# Binder design against a bacterial response regulator

Target, a bacterial response regulator: MKRILVVDDESQIRTMLTQMLELEGYTVHTAEDGAEGLSLVGRYAFDLVVTDMIMPVKDGLKFIMELVRDYPDLKILAISGGGAIKAERYLTMAGYLGDIATLEKPFRRDAFLALVRKQLGIE

Starting binder: MSEKEMEFAEKVAFRFKELFEKNPELRKNENFREAAYAMYGNLMLYGVDLESVKKHLEEMKEHAKDSEKGRKAVKDFEEFLNELIKKYESQ

Computed backbone of the complex, before any changes:
């Protein structure tokens, strides 16, 4: 059905997000970093990429920008972990030409799943 | 990136947003889009490299040359970009 990539360097977060998404009936792949994530995006057609804006912020931003540059129609949900002002400026620029939604930590399960459905065009 | 570079990238990115909103056919032209997204993405990933920016501008011009509307849109973008480059170099 829908295929989602979850990219996060924290194993507990990856597991939690995967469980939430699989319970909704999604097929979930995971990656520990942007390099692994890009490799998976090159092998599978994903409907959504969920990625943490990891500290340092630029590593997560680098992954997002590589996705927008190389896969301009790919939908992205960026999870923000704590606000460097530079992260917001990069996300604003990326959103001009990419399809990016943002969710700030801490977040409720309901808010996360609603945003996933919105990005997937399900509601 | 320095603040100087960030401001350059932000202005270019916003202008691309406006360009494609006003000229959606250019976004559907794969070669034009690839040149534009290369300039935009490389600015954000690697900062300001004016030789790369100028190279991608020439690629955009090549891939918009077949219509009067396309040539006008890219000429307007070029004028914007040249002014932005001049300001960037003066700092």
């Amino acid at each position: 059905m829908k295929r989602i990539l979850v990219v996060d360097d924290e194993s507990q977060i990856r597991t939690m997000l995967t469980q939430m998404l699989e319970l909704e009936g999604y097929t979930v792949h995971t990656a520990e970093d942007g390099a692994e994530g890009l490799s998976l995006v090159g092998r599978y057609a994903f409907d959504l990429v969920v990625t943490d804006m990891i500290m340092p912020v630029k590593d997560g931003l680098k992954f997002i920008m590589e996705l927008v540059r190389d896969y301009p129609d790919l939908k992205i949900l960026a999870i923000s972990g704590g606000g460097a002002i530079k992260a917001e400026r990069y996300l604003t620029m990326a959103g001009y030409l990419g399809d990016i939604a943002t969710l700030e930590k801490p977040f409720r399960r309901d808010a996360f799943l609603a945003l996933v459905r919105k990005q997937l065009g399900i509601e | 990136m320095s603040e100087k570079e960030m401001e350059f990238a932000e202005k270019v990115a916003f202008r691309f947003k406006e360009l494609f909103e006003k000229n959606p056919e250019l976004r559907k032209n794969e070669n034009f889009r690839e040149a534009a997204y290369a300039m935009y993405g490389n600015l954000m990933l690697y900062g300001v490299d004016l030789e790369s920016v100028k190279k991608h501008l020439e690629e955009m011009k090549e891939h918009a040359k077949d219509s009067e509307k396309g040539r006008k849109a890219v000429k307007d973008f070029e004028e914007f970009l040249n002014e932005l480059i001049k300001k960037y170099e003066s700092q």

All structures and effects on binding described here are computed estimates, and none has been tested by experiment.

Step 1. Met1Leu and Phe20Glu leave the binder's predicted hold on the target far looser than that of the starting design, which remains the current lead. Binder Met1 rests against target Tyr90, and Phe20, in helix 1, against target Leu97. Leu1 only grazes the target's Lys86 and Tyr90, and Glu20 hardly reaches its Leu97. A carboxylate is a poor partner for a leucine side chain, which may explain the drop, but either substitution could contribute.

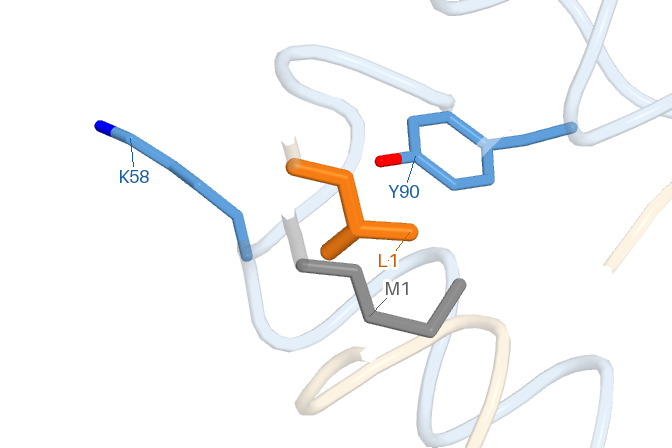
Met1Leu is shown with the old side chain in gray, the new one in orange, and target residues Lys58 and Tyr90 in blue. Only one of the repeated predictions is pictured each time, with dashes for its possible hydrogen bonds; the description keeps to bonds found in a majority of the models.

Step 2. Phe20Leu and Tyr37Leu, when placed in the current lead, shift predicted binding unfavorably. The smaller Leu20 loses most of the contact with target Leu97. In helix 3, Leu37 lies against target Arg69 and Leu97 but cannot replace the tyrosine's hydrogen bond to the Leu97 backbone. Either loss may matter, and neither substitution is kept.

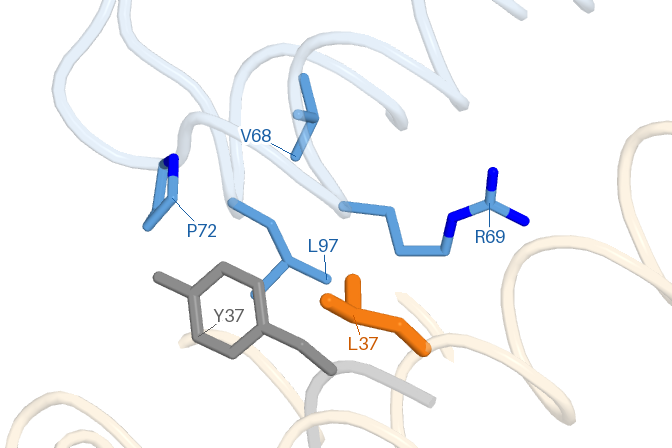
Tyr37Leu is shown with target Val68, Arg69, Pro72 and Leu97.

Step 3. Engineered into the current lead, Glu3Met and Glu7Asp loosen modeled binding and are set aside. Binder Glu3 forms a salt bridge with target Arg89, which Met3 merely brushes. Asp7 gains a bridge to that arginine, where Glu7 had little contact. The new ion pair apparently does not make up for the old one, suggesting that the placement of the charge matters.

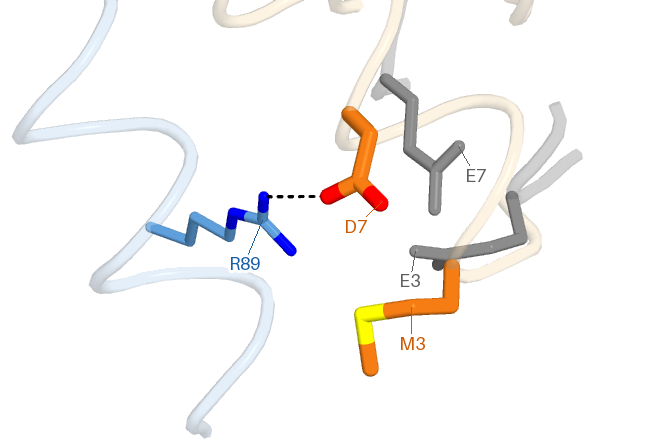
Glu3Met and Glu7Asp are shown with target Arg89.

Step 4. Relative to the current lead, Phe16Met and Leu45Tyr seem to disfavor complex formation in the model. Met16 keeps the phenylalanine's contact with target Leu97, while Tyr45 touches target Lys58 as well as Lys62, the leucine's partner. These contacts do not explain the decline, and the lead stands.

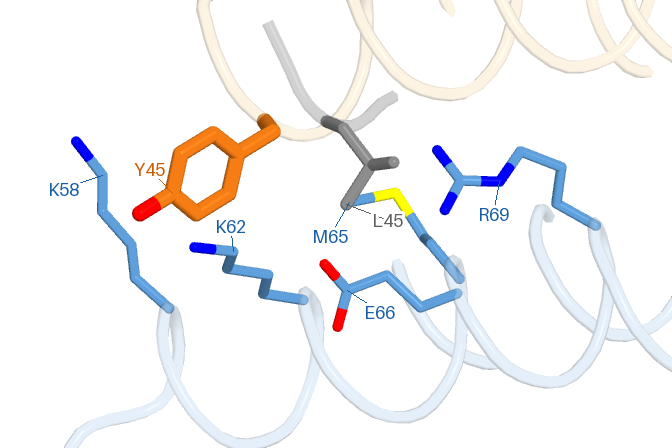
Leu45Tyr is shown with target Lys58, Lys62, Met65, Glu66 and Arg69.

Step 5. With Arg27Lys and Leu45Phe, binding is expected to be compromised, so the pair is dropped. Binder Arg27 only skims target Pro72 and Leu97, whereas Lys27 hydrogen-bonds to the Leu97 backbone. Phe45 adds target Leu61 and Met65 to the existing Lys62 contact, but the neighboring binder Met44 loses target Ala94. Both aromatic replacements at position 45 accompany a decline, so a ring may fit poorly there, although neither is tested alone.

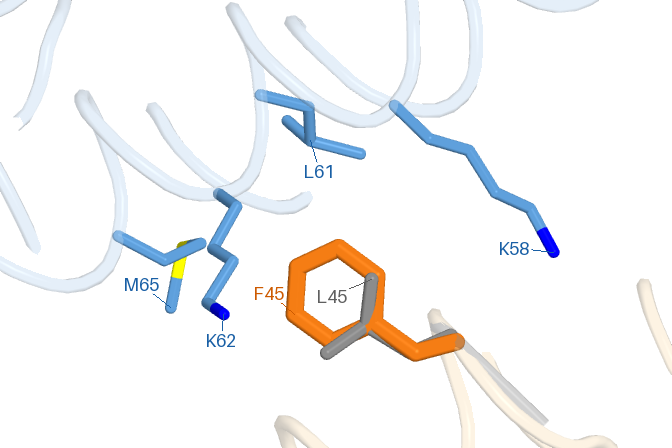
Leu45Phe is shown with target Lys58, Leu61, Lys62 and Met65, with the old binder laid onto the new pose.

Step 6. The short version for Met6Phe and Lys17Leu: much worse predicted binding. In the current lead, which is retained, Met6 lies against target Arg89 and Tyr90, and Lys17 against target Tyr96. The variant cannot be placed reliably on the target, so its contacts are unknown. A rigid ring or a shorter, branched side chain may fail to follow a surface that flexible methionine and lysine can match.

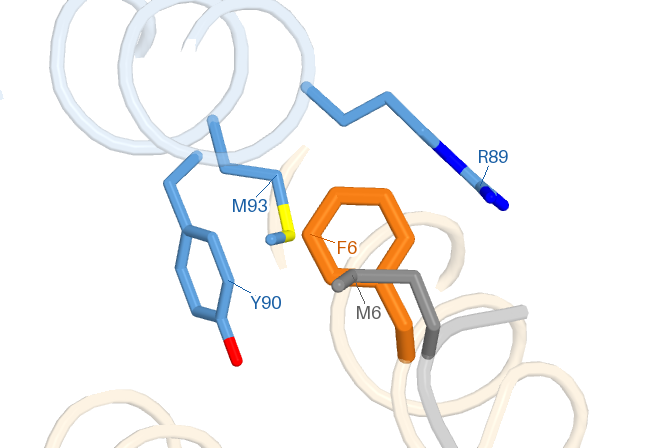
Met6Phe is shown with target Arg89, Tyr90 and Met93, with the variant laid onto the earlier design's pose.

Step 7. Phe16Leu and Tyr40Leu leave the computed hold on the target tighter, and this variant becomes the current lead. Binder Tyr40 contacts target Met65, Met93 and Leu97 and hydrogen-bonds to the backbone of Met93 and Ala94. Leu40 keeps the Leu97 contact without those bonds, while Leu16 has much less contact with Leu97 than Phe16 does. Elsewhere, binder Met6 gains target Lys86, binder Ala9 gains target Met93, and binder Arg27 forms a salt bridge with target Asp73, though binder Met44 loses target Ala94. The smaller side chains may together let the binder settle better along the target's helices.

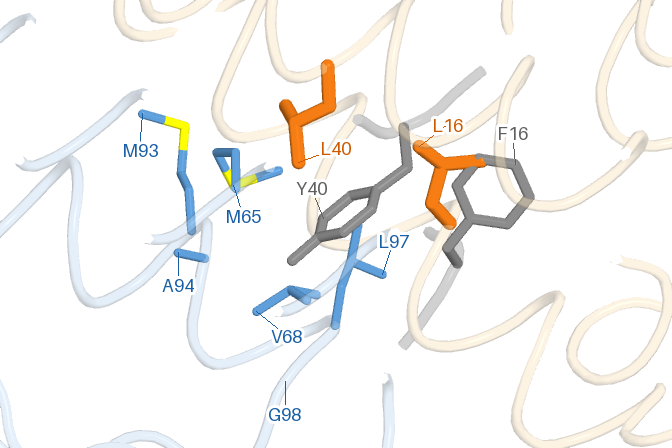
Tyr40Leu and Phe16Leu are shown with target Met65, Val68, Met93, Ala94 and Leu97.

Step 8. Leu40Tyr and Lys69Glu, when placed in the current lead, shift modeled binding unfavorably and are not kept. Binder position 69 has no stable target contact with either side chain. The restored Tyr40 regains its backbone hydrogen bonds and touches target Met65, Val68, Met93 and Ala94 in addition to Leu97. Despite some other gains, binder Met1 and Met6 lose their contacts with target Lys86, and binder Ala9 loses target Met93. The tyrosine's local interactions plausibly come at the expense of the binder's N-terminal end.

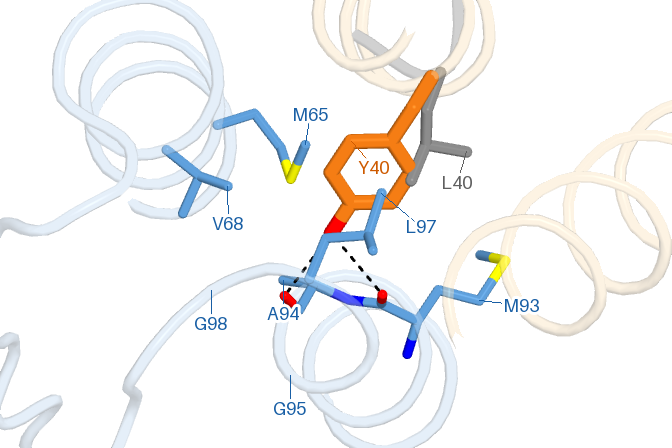
Leu40Tyr is shown with target Met65, Val68, Met93, Ala94 and Leu97, with the old binder laid onto the new pose.

Step 9. Engineered into the current lead, Tyr37Val and Lys55Arg tighten predicted binding, and both are carried forward. Val37 keeps the tyrosine's contacts with target Val68 and Arg69 but gives up Leu97, including the backbone hydrogen bond. Binder Leu16 now meets target Leu97, and binder Leu40 meets target Met65. Neither lysine nor arginine at binder position 55 engages the target steadily, so a closer fit around the compact valine is the likelier explanation, though the two substitutions are not separated.

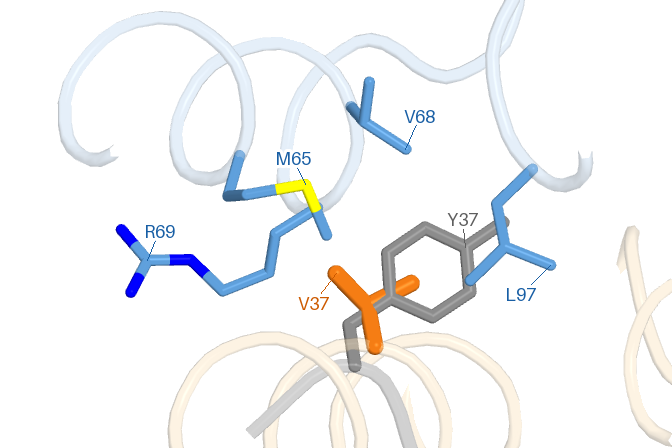
Tyr37Val is shown with target Met65, Val68, Arg69 and Leu97.

Step 10. Relative to the current lead, Glu51Asp and Ser90Ala seem to leave modeled complex formation essentially unaffected. These binder positions, in helices 4 and 5, make no lasting contact with the target before or after substitution. The lead is unchanged.

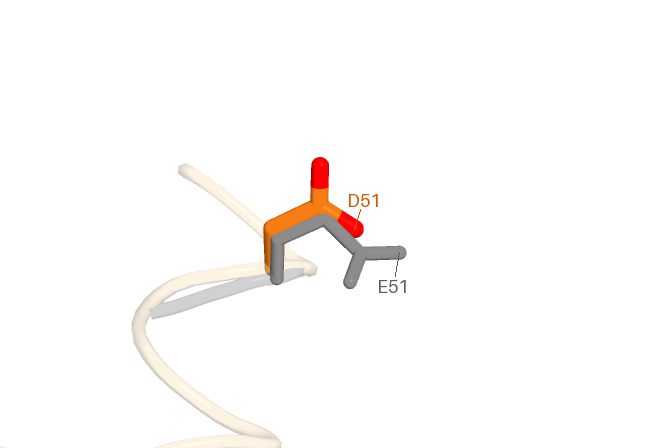
Glu51Asp is shown with no target residue close enough to be drawn.

Step 11. With Glu21Gln and Ser90Ala, binding is expected to be more or less untouched, and the lead again stands. Neither position holds a target contact in either form. Although binder Glu21 directly follows the interface residue Phe20, its charge appears to matter little for recognition.

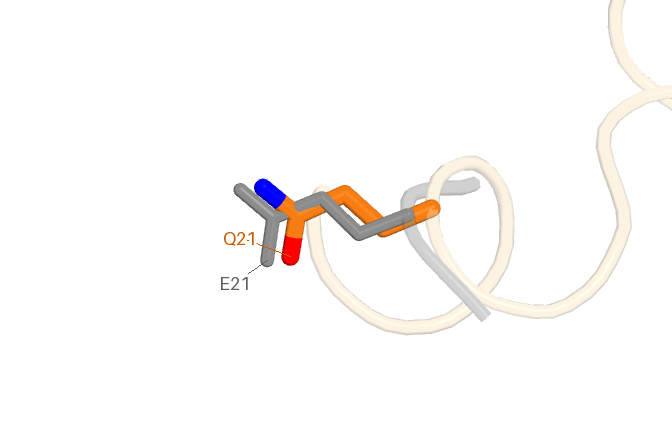
Glu21Gln is shown with no target residue within drawing range.

Step 12. The short version for Lys54Arg and Lys69Glu: little predicted change, and neither is adopted. Old and new side chains alike lack steady target contacts. The apparent tolerance of charge reversal at binder position 69 also points to Leu40Tyr as the cause of the decline in step 8.

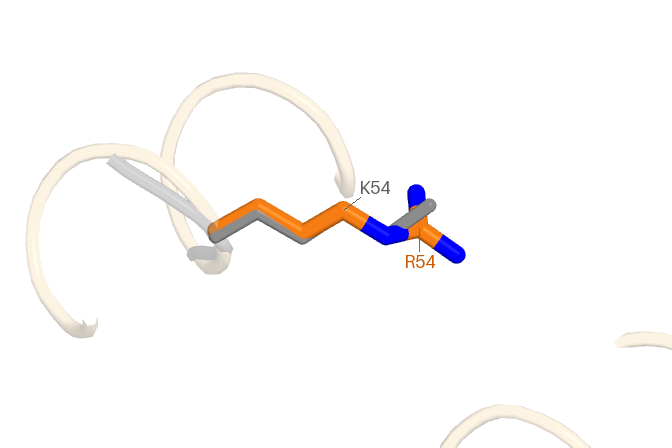
Lys54Arg is shown with no target residue near enough to appear.

Step 13. Glu3Ser and Leu16Arg leave the predicted hold far looser than that of the current lead and are discarded. Ser3 loses the salt bridge to target Arg89. Arg16 still touches target Leu97 and adds hydrogen bonds to the backbone of Tyr96 and Leu97, but binder Phe20 loses that leucine and binder Arg27 loses its bridge to target Asp73. Removing an ion pair while bringing a charge into a hydrophobic cluster probably outweighs the new packing seen along binder helix 3.

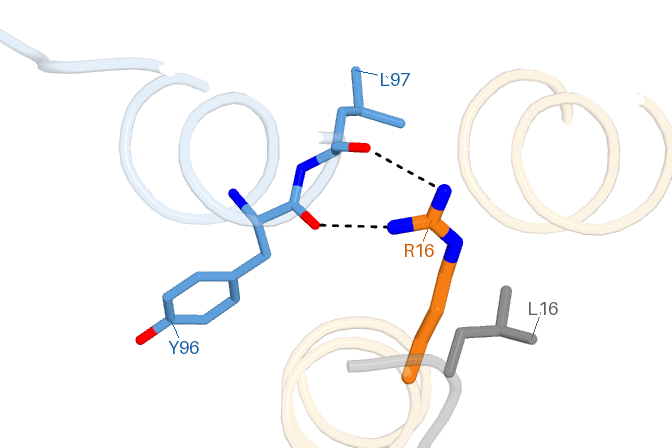
Leu16Arg is shown with target Tyr96 and Leu97.

Step 14. Val37Tyr and Leu40Phe, when placed in the current lead, shift computed binding unfavorably and are not retained. Tyr37 recovers its hydrogen bond to the target's Leu97 backbone, and Phe40 gains target Val68 and Ala94 while giving up Met65. New polar contacts form with target Asp73 and Arg69. As in step 8, however, binder Met6 and Ala9 part from target Lys86 and Met93, respectively, suggesting that bulk on helix 3 disturbs the seating of helix 1.

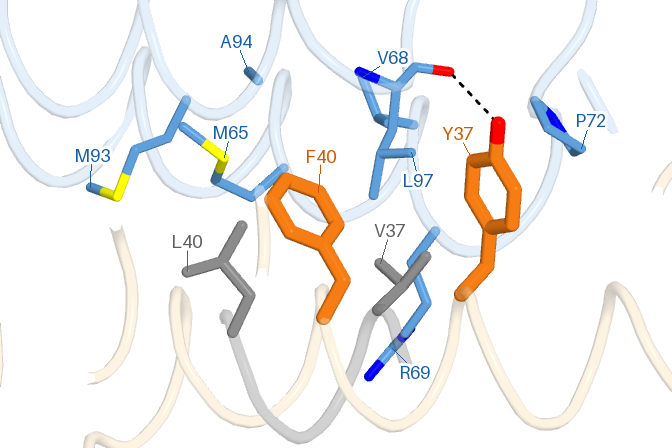
Val37Tyr and Leu40Phe are shown with target Met65, Val68, Arg69, Pro72, Met93, Ala94 and Leu97.

Step 15. Engineered into the current lead, Met6Leu and Met44Leu roughly preserve predicted binding, and the lead keeps its methionines. Leu6 retains the contacts with target Lys86, Arg89 and Tyr90. Leu44 holds target Tyr90 and Met93 but no longer reaches Leu61 or Met65, and binder Leu40 loses target Met93. Both sites seem to accept another aliphatic side chain, even with some loss of packing.

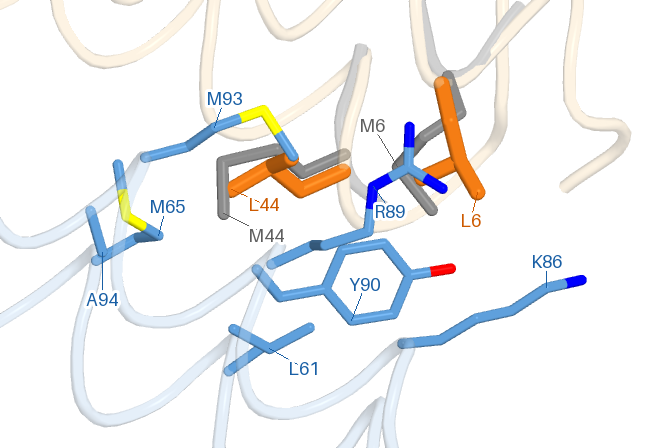
Met44Leu and Met6Leu are shown with target Leu61, Met65, Lys86, Arg89, Tyr90 and Met93.

Step 16. Relative to the current lead, Glu10Asp and Leu40Phe seem to disfavor complex formation in the model, and the lead stays. The shorter Asp10 still touches target Met93 but loses the salt bridge to Arg89. Phe40 adds target Ala94, while binder Met6 loses target Lys86 and binder Ala9 and Ala13 lose target Met93. Both the missing ion pair and the ring at position 40 are plausible causes.

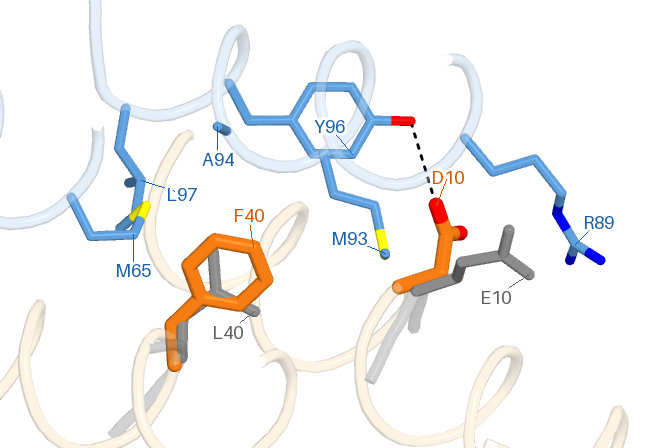
Leu40Phe and Glu10Asp are shown with target Met65, Arg89, Met93, Ala94, Tyr96 and Leu97.

The best design overall is the lead from step 9, which carries Phe16Leu, Tyr37Val, Tyr40Leu and Lys55Arg. It is predicted to bind far better than the starting design, and its interface is modeled with confidence.

Final binder: MSEKEMEFAEKVAFRLKELFEKNPELRKNENFREAAVAMLGNLMLYGVDLESVKRHLEEMKEHAKDSEKGRKAVKDFEEFLNELIKKYESQ

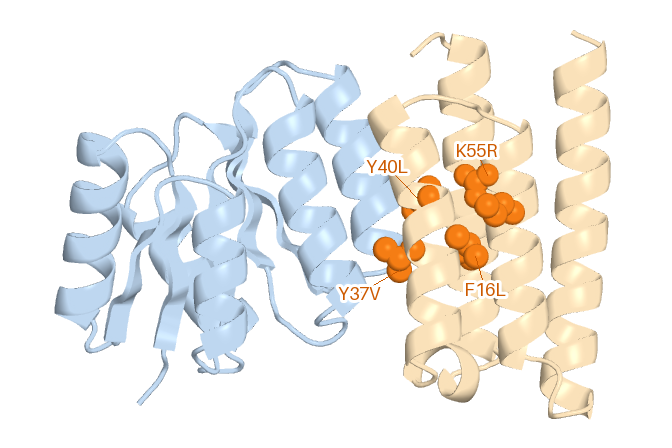
The whole final complex is shown with the target in pale blue, the binder in pale orange, and side chains that differ from the start as orange spheres.

The predictions favor a binder that covers the target's hydrophobic helical surface with helices 1 and 3. On helix 1, methionine or leucine at position 6 meets target Lys86, Arg89 and Tyr90, small Ala9 and Ala13 sit against target Met93, and Phe14 and Lys17 against target Tyr96. Binder Leu16 and Phe20 cover target Leu97. Salt bridges complement this packing, with glutamates at positions 3 and 10 paired to target Arg89, and binder Arg27 to target Asp73.

On helix 3, the predictions favor aliphatic side chains: valine at 37 against target Val68 and Arg69, leucine at 40 against target Met65, Met93 and Leu97, methionine or leucine at 44, and leucine at 45. With the caution that substitutions come in pairs throughout, they argue against charges at 16 or 20, against removing or shortening the glutamates that bridge to target Arg89, and against aromatic rings at 6, 37, 45 and, most consistently, 40. Extra local contacts appear to be a poor trade when they cost the fit of the rest of the interface.